Q: A histidine on a loop of this bacterial monooxygenase sits beside a patch of helical leucines. How does the minibinder meet that site?

Target: MHIQIINFHLKGVSEQDYGRLCDDLAPAFASVPGLLAKVWLANSAANAYGGVYTWRDRQDMENFTRTELFRGVATHPNLADITSTDFAVMEGPTRVTHGLLAVAA

Starting binder: GLEQVKQLLKLVRKIHKAFSGMSDGEKKKSARILVKGFKSLDTKNQAVKKSLIAIAKRLIEHPNFQPDFYFFFLEILLKQIIKEEEEALNQ

Here is the predicted structure of the unmutated complex.
């Protein structure tokens, strides 16, 4: 199991239009191979948006970076300052704090 | 198939290029043409097809709210289907 955190700012697009697009894109993201869960993030006060991706493994995350969907997000002129940080899951302590309960098997 | 998706991508680009010069009625009519085209799309990727339809419906509802933002993702999703279908043929 592998976690990816993507963050960015909105530039030249409203939060309302971004929210509508997120709703419309969600089906496409739900079909991404190996994506177990995605939490869509918003912080209006900081103009900070993004997602927390739970991947089956690192290879599925790397495969996603070769998709047109990822390239669209990564190169979109209205999504500024894009960062991506990824992590292996520390399974022992994560289990004690129930960090895996929300992820489908 | 692949030829259908390529034709839809050409149609999206054509409509996008002309969009800012259209009246509101013309914009909505063009977006309805896209919805119809995407609904008829024969593809194994039904999830991406669902997103294509949803985005095109946004152009009907809000043709003047940053249409370039929506057209960008219509092209991306069609390119994704093209890439998947080309890879399936070249396996």
């Amino acid at each position: 199991m592998h976690i990816q955190i993507i963050n960015f700012h909105l530039k030249g697009v409203s939060e309302q239009d971004y929210g509508r697009l997120c709703d419309d894109l969600a089906p496409a993201f739900a079909s991404v191979p190996g994506l177990l869960a995605k939490v869509w993030l918003a912080n209006s006060a900081a103009n900070a948006y993004g997602g927390v991706y739970t991947w089956r493994d690192r290879q599925d995350m790397e495969n996603f970076t070769r998709t047109e969907l990822f390239r669209g997000v990564a190169t979109h002129p209205n999504l500024a300052d894009i960062t991506s940080t990824d992590f292996a899951v520390m399974e022992g302590p994560t289990r004690v704090t129930h960090g895996l309960l929300a992820v489908a098997a | 198939g692949l030829e259908q998706v390529k034709q839809l991508l050409k149609l999206v680009r054509k409509i996008h290029k002309a969009f800012s010069g259209m009246s509101d009625g013309e914009k909505k009519k063009s977006a309805r043409i896209l919805v119809k085209g995407f609904k008829s799309l024969d593809t194994k990727n039904q999830a991406v097809k669902k997103s294509l339809i949803a985005i095109a419906k946004r152009l009907i509802e809000h043709p003047n709210f940053q249409p370039d933002f929506y057209f960008f993702f219509l092209e991306i999703l069609l390119k994704q289907i093209i890439k998947e279908e080309e890879e399936a043929l070249n396996q």

A: Mainly through its third and fourth helices and the loop between them. All structures and binding changes here are computed, not measured.

Q: Call the best binder so far the baseline. Is F73V predicted to outperform it?

A: No, it ranks far worse. Binder Phe73, in helix 4, rests against target Leu21, Leu25 and His76. Valine keeps the leucines but loses the histidine, and contacts with target Asp17, Arg20 and Glu68 drop away elsewhere. The smaller side chain probably underfills this hydrophobic patch.

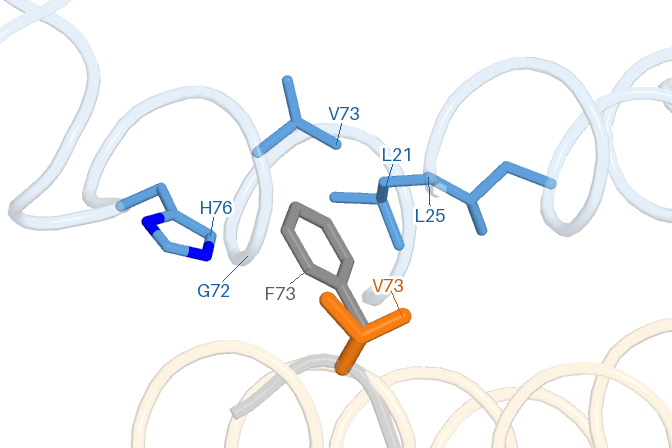
F73V near target Leu21, Leu25 and His76, with the old side chain gray, the new one orange and target residues blue. Each close-up shows one of several predicted models, with close polar atoms joined by dashes; only those that persist from model to model count as bonds in the text.

Q: How do H62N and Y70F change affinity?

A: Predicted affinity hardly moves, so the baseline stays. Binder Asn62, in the loop, gives up histidine's contact with target Arg20. Phe70 lacks the hydroxyl that bonded to target Asp17 but leans on target Leu21, perhaps compensating.

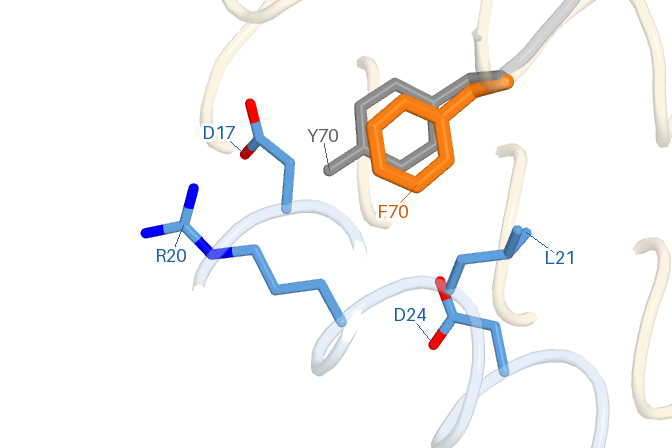
Y70F near target Asp17, Arg20 and Leu21.

Q: Should I expect R58W with K83P to leave binding intact?

A: Expect it to be far worse. The binder loses Arg58's salt bridge to target Asp24 and Lys83's hydrogen bond to the backbone of target Arg66. Proline may disrupt helix 4, or tryptophan may crowd the interface, but no reliable bound arrangement emerges to tell.

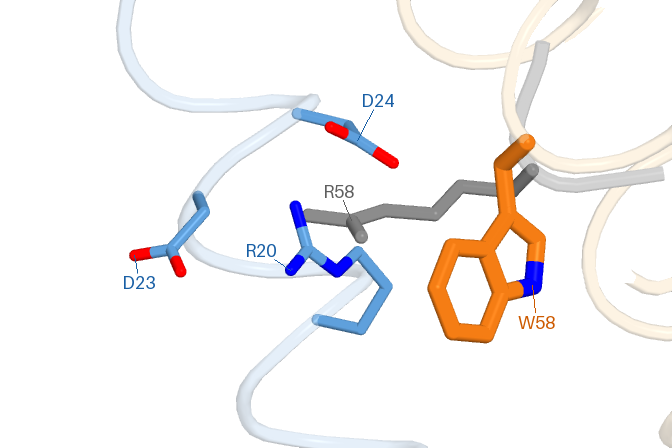
R58W near target Arg20, Asp23 and Asp24.

Q: Can I make R58E and K83Q without losing binding?

A: Yes, predicted binding improves, and this design becomes the baseline. Binder Gln83 bonds to the backbones of target Arg66 and Glu68 and touches Thr67. Binder Glu58 trades a like-charge encounter with target Arg20 for one with Asp24, sacrificing the salt bridge. Neither mutation can be credited separately.

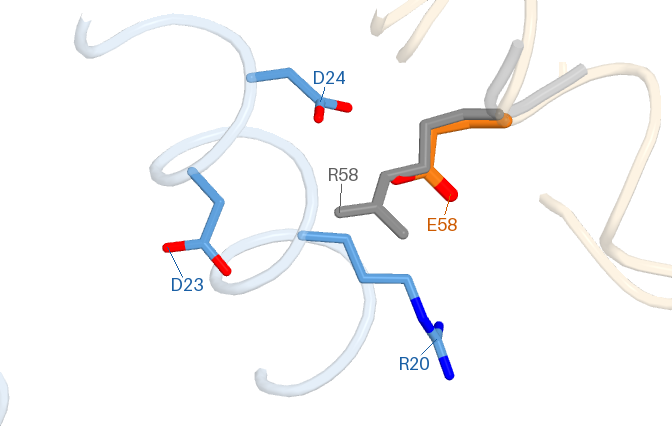
R58E beside target Arg20, Asp23 and Asp24.

Q: Is the binder improved by K10E, Y70F and Q83K?

A: Apparently not; it ranks level, and none is kept. Position 10, in helix 1, makes no lasting target contact. Phe70 touches target Asp17 without the hydrogen bond, and Lys83 loses the backbone bond to target Glu68. New packing by binder Phe73 and Gln80 may offset those losses.

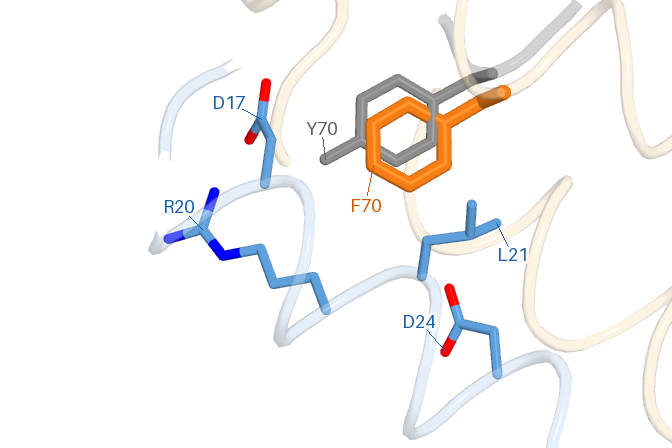
Y70F beside target Asp17, Arg20 and Leu21.

Q: Does A47G outperform the baseline?

A: No, the prediction is on par, so alanine stays. In helix 3, it only grazes target Pro27, Ala28 and Ser31. Glycine's backbone hydrogen-bonds to the latter two, while binder His62 loses contact with target Arg20.

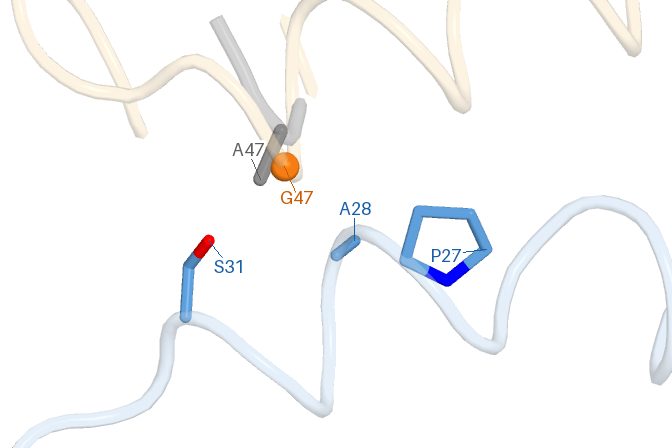
A47G near target Pro27, Ala28 and Ser31.

Q: What do I55T and L77Y do to affinity?

A: They lower it sharply in the prediction. Binder Ile55 lies against target Leu21 and Asp24, and binder Leu77 against target Leu25. The variant cannot be placed with confidence, so added polarity or bulk at the leucine patch is only a plausible cause.

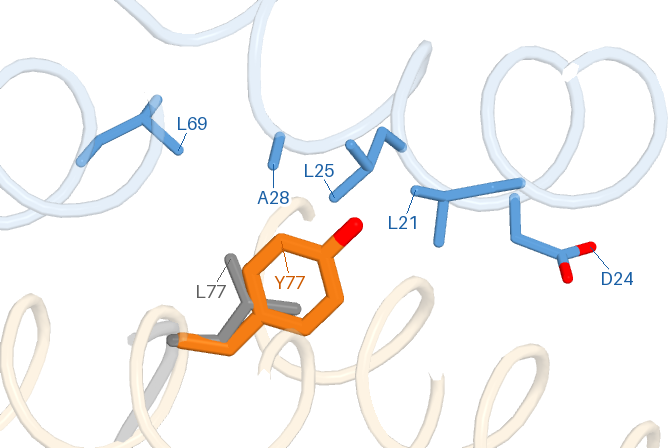
L77Y laid onto the earlier design's pose, near target Leu21, Leu25 and Leu69.

Q: Should I expect F72D to change binding?

A: Yes, the prediction changes for the better, making this the baseline. Binder Phe72, in helix 4, lay against target His76 and Pro77. Aspartate keeps the histidine contact and adds a hydrogen bond to it, while binder Phe73 gains contact with target Val73. A small hydrogen-bond acceptor seems to suit this histidine better than a nonpolar ring.

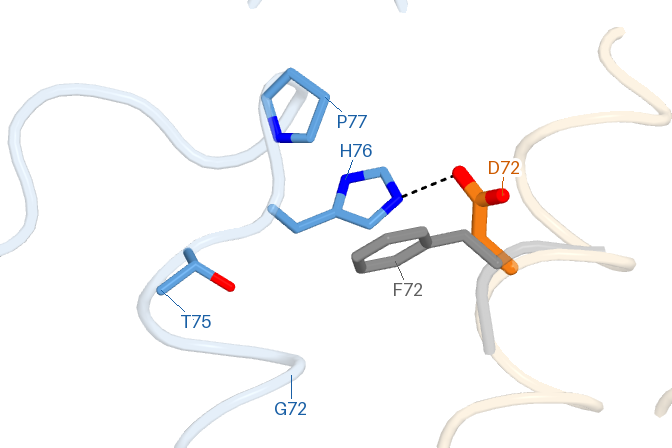
F72D near target Gly72, His76 and Pro77.

Q: Can I introduce K79Q without losing binding?

A: Yes, predicted binding holds steady, though the baseline keeps lysine. Both side chains reach from helix 4 to target Glu68, suggesting that the positive charge matters little here.

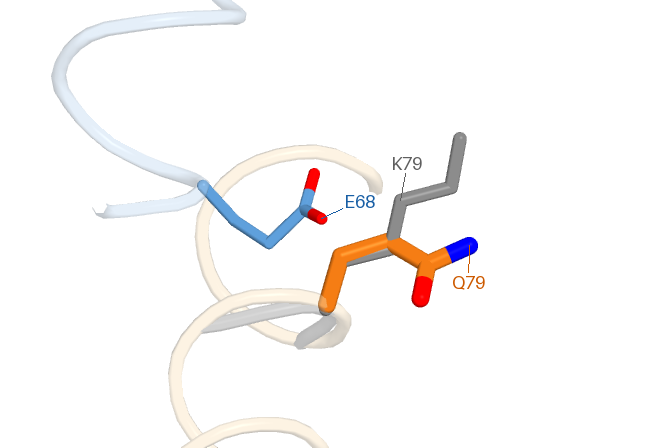
K79Q beside target Glu68.

Q: Is the binder improved by I76S?

A: It appears not; the ranking barely changes, and isoleucine stays. Binder Ile76 sits against target Leu69 and Gly72, whereas serine only brushes Glu68 and Gly72. Binder Phe73 picks up contact with that glycine, possibly covering the loss.

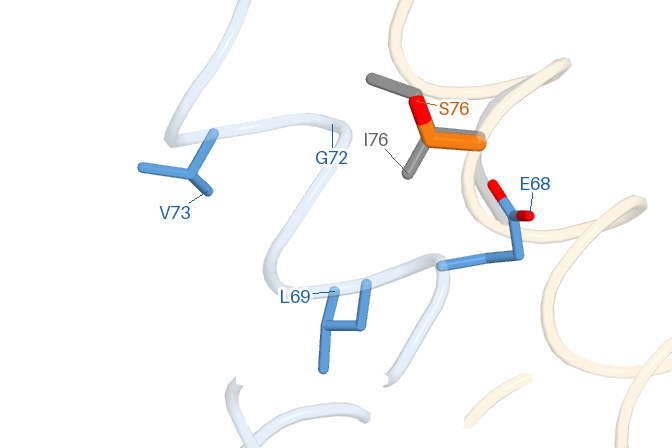
I76S near target Glu68, Leu69 and Gly72.

Q: Does a design with H62T, Y70D and Q80K outperform the baseline?

A: No, it is predicted to fall far short. Binder Thr62 still touches target Arg20 but loses the hydrogen bond. Asp70 loses tyrosine's bond to target Asp17 and may repel that acid. Lys80 loses glutamine's bonds to the backbones of target Glu68 and Leu69. Binder Gln66 also sheds contacts, so blame is hard to assign.

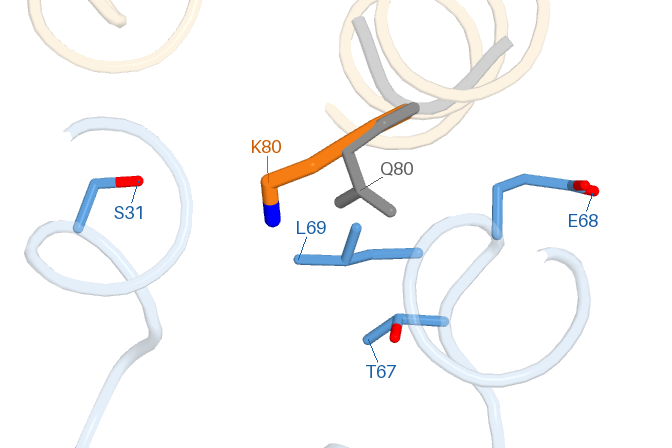
Q80K near target Thr67, Glu68 and Leu69.

Q: How do Q66F and D72Q change affinity?

A: They lower predicted affinity. In the binder's loop, Gln66 bonds to the backbone of target Gly12 and touches Val13 and Asp17; phenylalanine merely skims this area. Binder Gln72 retains the bond to target His76 but lacks aspartate's charge. Either change could contribute.

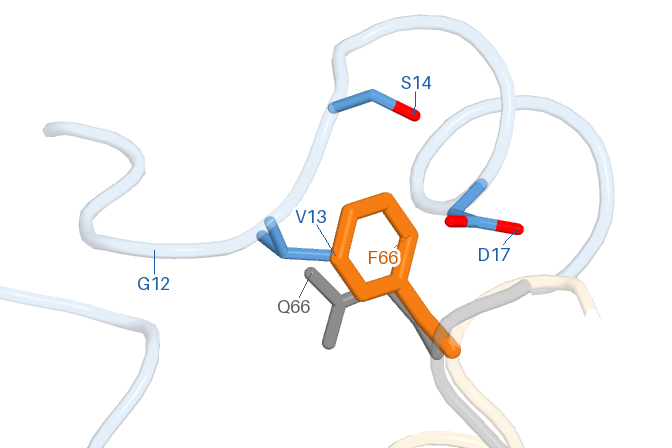
Q66F near target Gly12, Val13 and Asp17.

Q: Should A47V with F65W leave binding intact?

A: Yes, the prediction is about the same, and neither is carried forward. Both replace glancing contacts: binder Val47 settles against target Pro27 and Ser31, and binder Trp65 against target Arg20. Binder His62 and Phe73 lose some packing, perhaps cancelling any benefit.

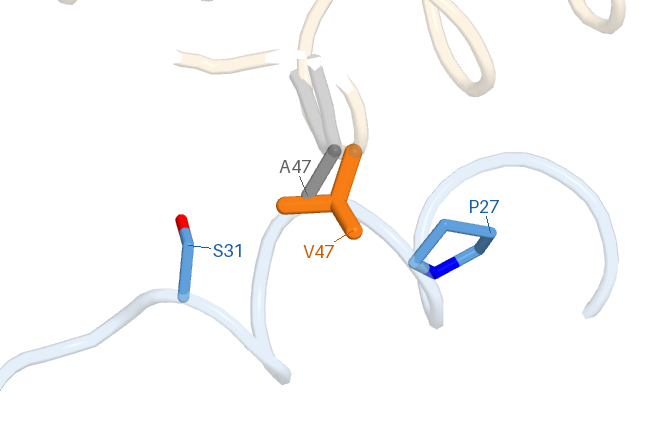
A47V near target Pro27 and Ser31.

Q: Can I combine A47G, E58R and F65S without losing binding?

A: Yes, binding is predicted to improve, and all three enter the baseline. Binder Gly47 bonds through its backbone to target Ala28 and Ser31, Arg58 restores the salt bridge to target Asp24, and Ser65 bonds to target Asp17. Binder Asn45 and Gln66 add bonds to target Ser31 and Ser14, respectively. A47G alone was neutral earlier, so the gain may need the other mutations.

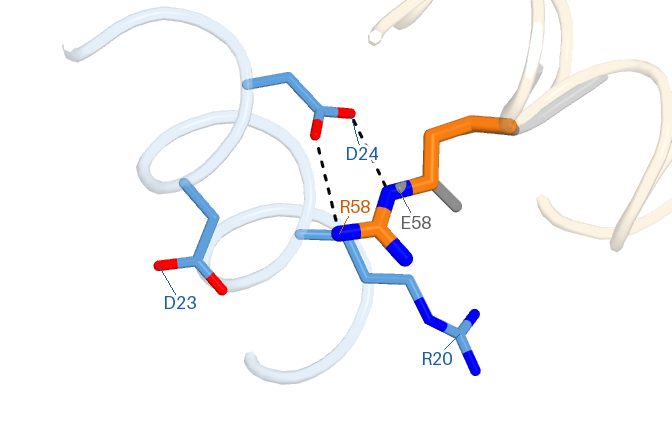
E58R near target Arg20, Asp23 and Asp24.

Q: Is the binder improved by I76V and Q80E?

A: Apparently not; the prediction is level, so the baseline stands. Binder Val76 still meets target Leu69 and Gly72, and binder Glu80 keeps the backbone bonds to target Glu68 and Leu69. Glutamate, like glutamine, can accept hydrogen bonds, which may explain the tolerance.

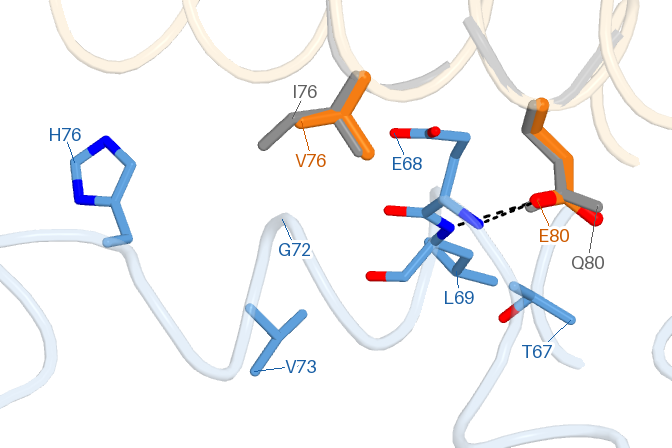
I76V and Q80E near target Glu68, Leu69 and Gly72.

Q: Does S51L with F69Y outperform the baseline?

A: No, predicted binding is far worse. Binder Ser51, in helix 3, bonds to the backbones of target Asp24, Leu25 and Ala28. Leucine's side chain cannot, and the bonds from binder Asn45 and Gly47 vanish too, suggesting that its bulk displaces the helix. Binder Tyr69 keeps phenylalanine's partners, including target Tyr18 and His76, but its hydroxyl could still carry a cost.

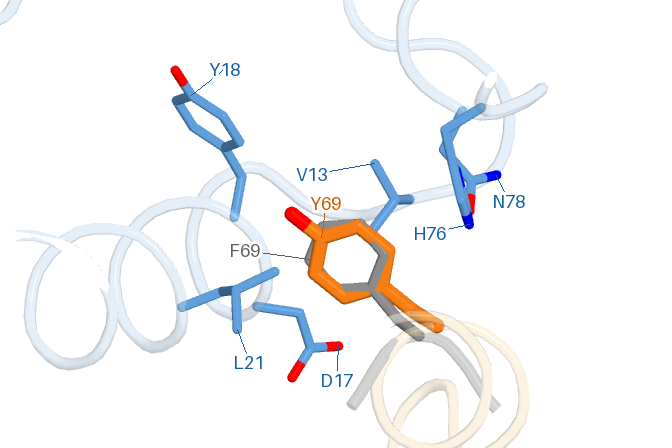
F69Y among target Val13, Tyr18, Leu21 and His76.

Q: Which design ranks best overall?

A: The one carrying A47G, F65S, F72D and K83Q relative to the start. It ranks far above the starting binder, with a confidently predicted interface.

Its sequence: GLEQVKQLLKLVRKIHKAFSGMSDGEKKKSARILVKGFKSLDTKNQGVKKSLIAIAKRLIEHPNSQPDFYFDFLEILLKQIIQEEEEALNQ

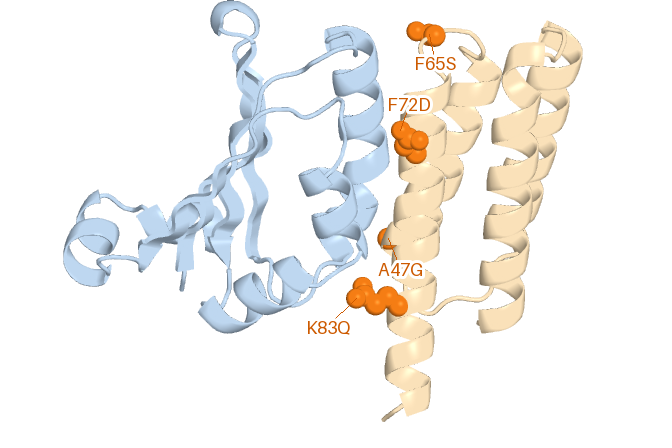
The final complex, with the target pale blue, the binder pale orange and side chains that differ from the start as orange spheres.

Q: What does this target want from a binder?

A: The predictions favor a hydrophobic center, with binder Ile55, Phe69, Phe73 and Leu77 covering target Leu21 and Leu25, and both rings reaching target His76. Of these, only Phe73 is tested alone.

Around that center, they favor hydrogen bonds: binder Asp72 to target His76, Gln80 or Glu80 and Gln83 to the backbone around target Glu68, and Ser65 and Gln66 to the target stretch from Gly12 to Asp17. Binder helix 3 fits with small residues at 47 and 51, and Arg58 facing target Asp24. Binder positions 76 and 79 are tolerant, and 70 accepts tyrosine or phenylalanine.

They disfavor shrinking binder Phe73 to valine. With less certainty, since these mutations come in combinations, they also disfavor extra bulk at 51, 58 or 77, threonine at 55, phenylalanine at 66, aspartate at 70, lysine at 80 and proline at 83.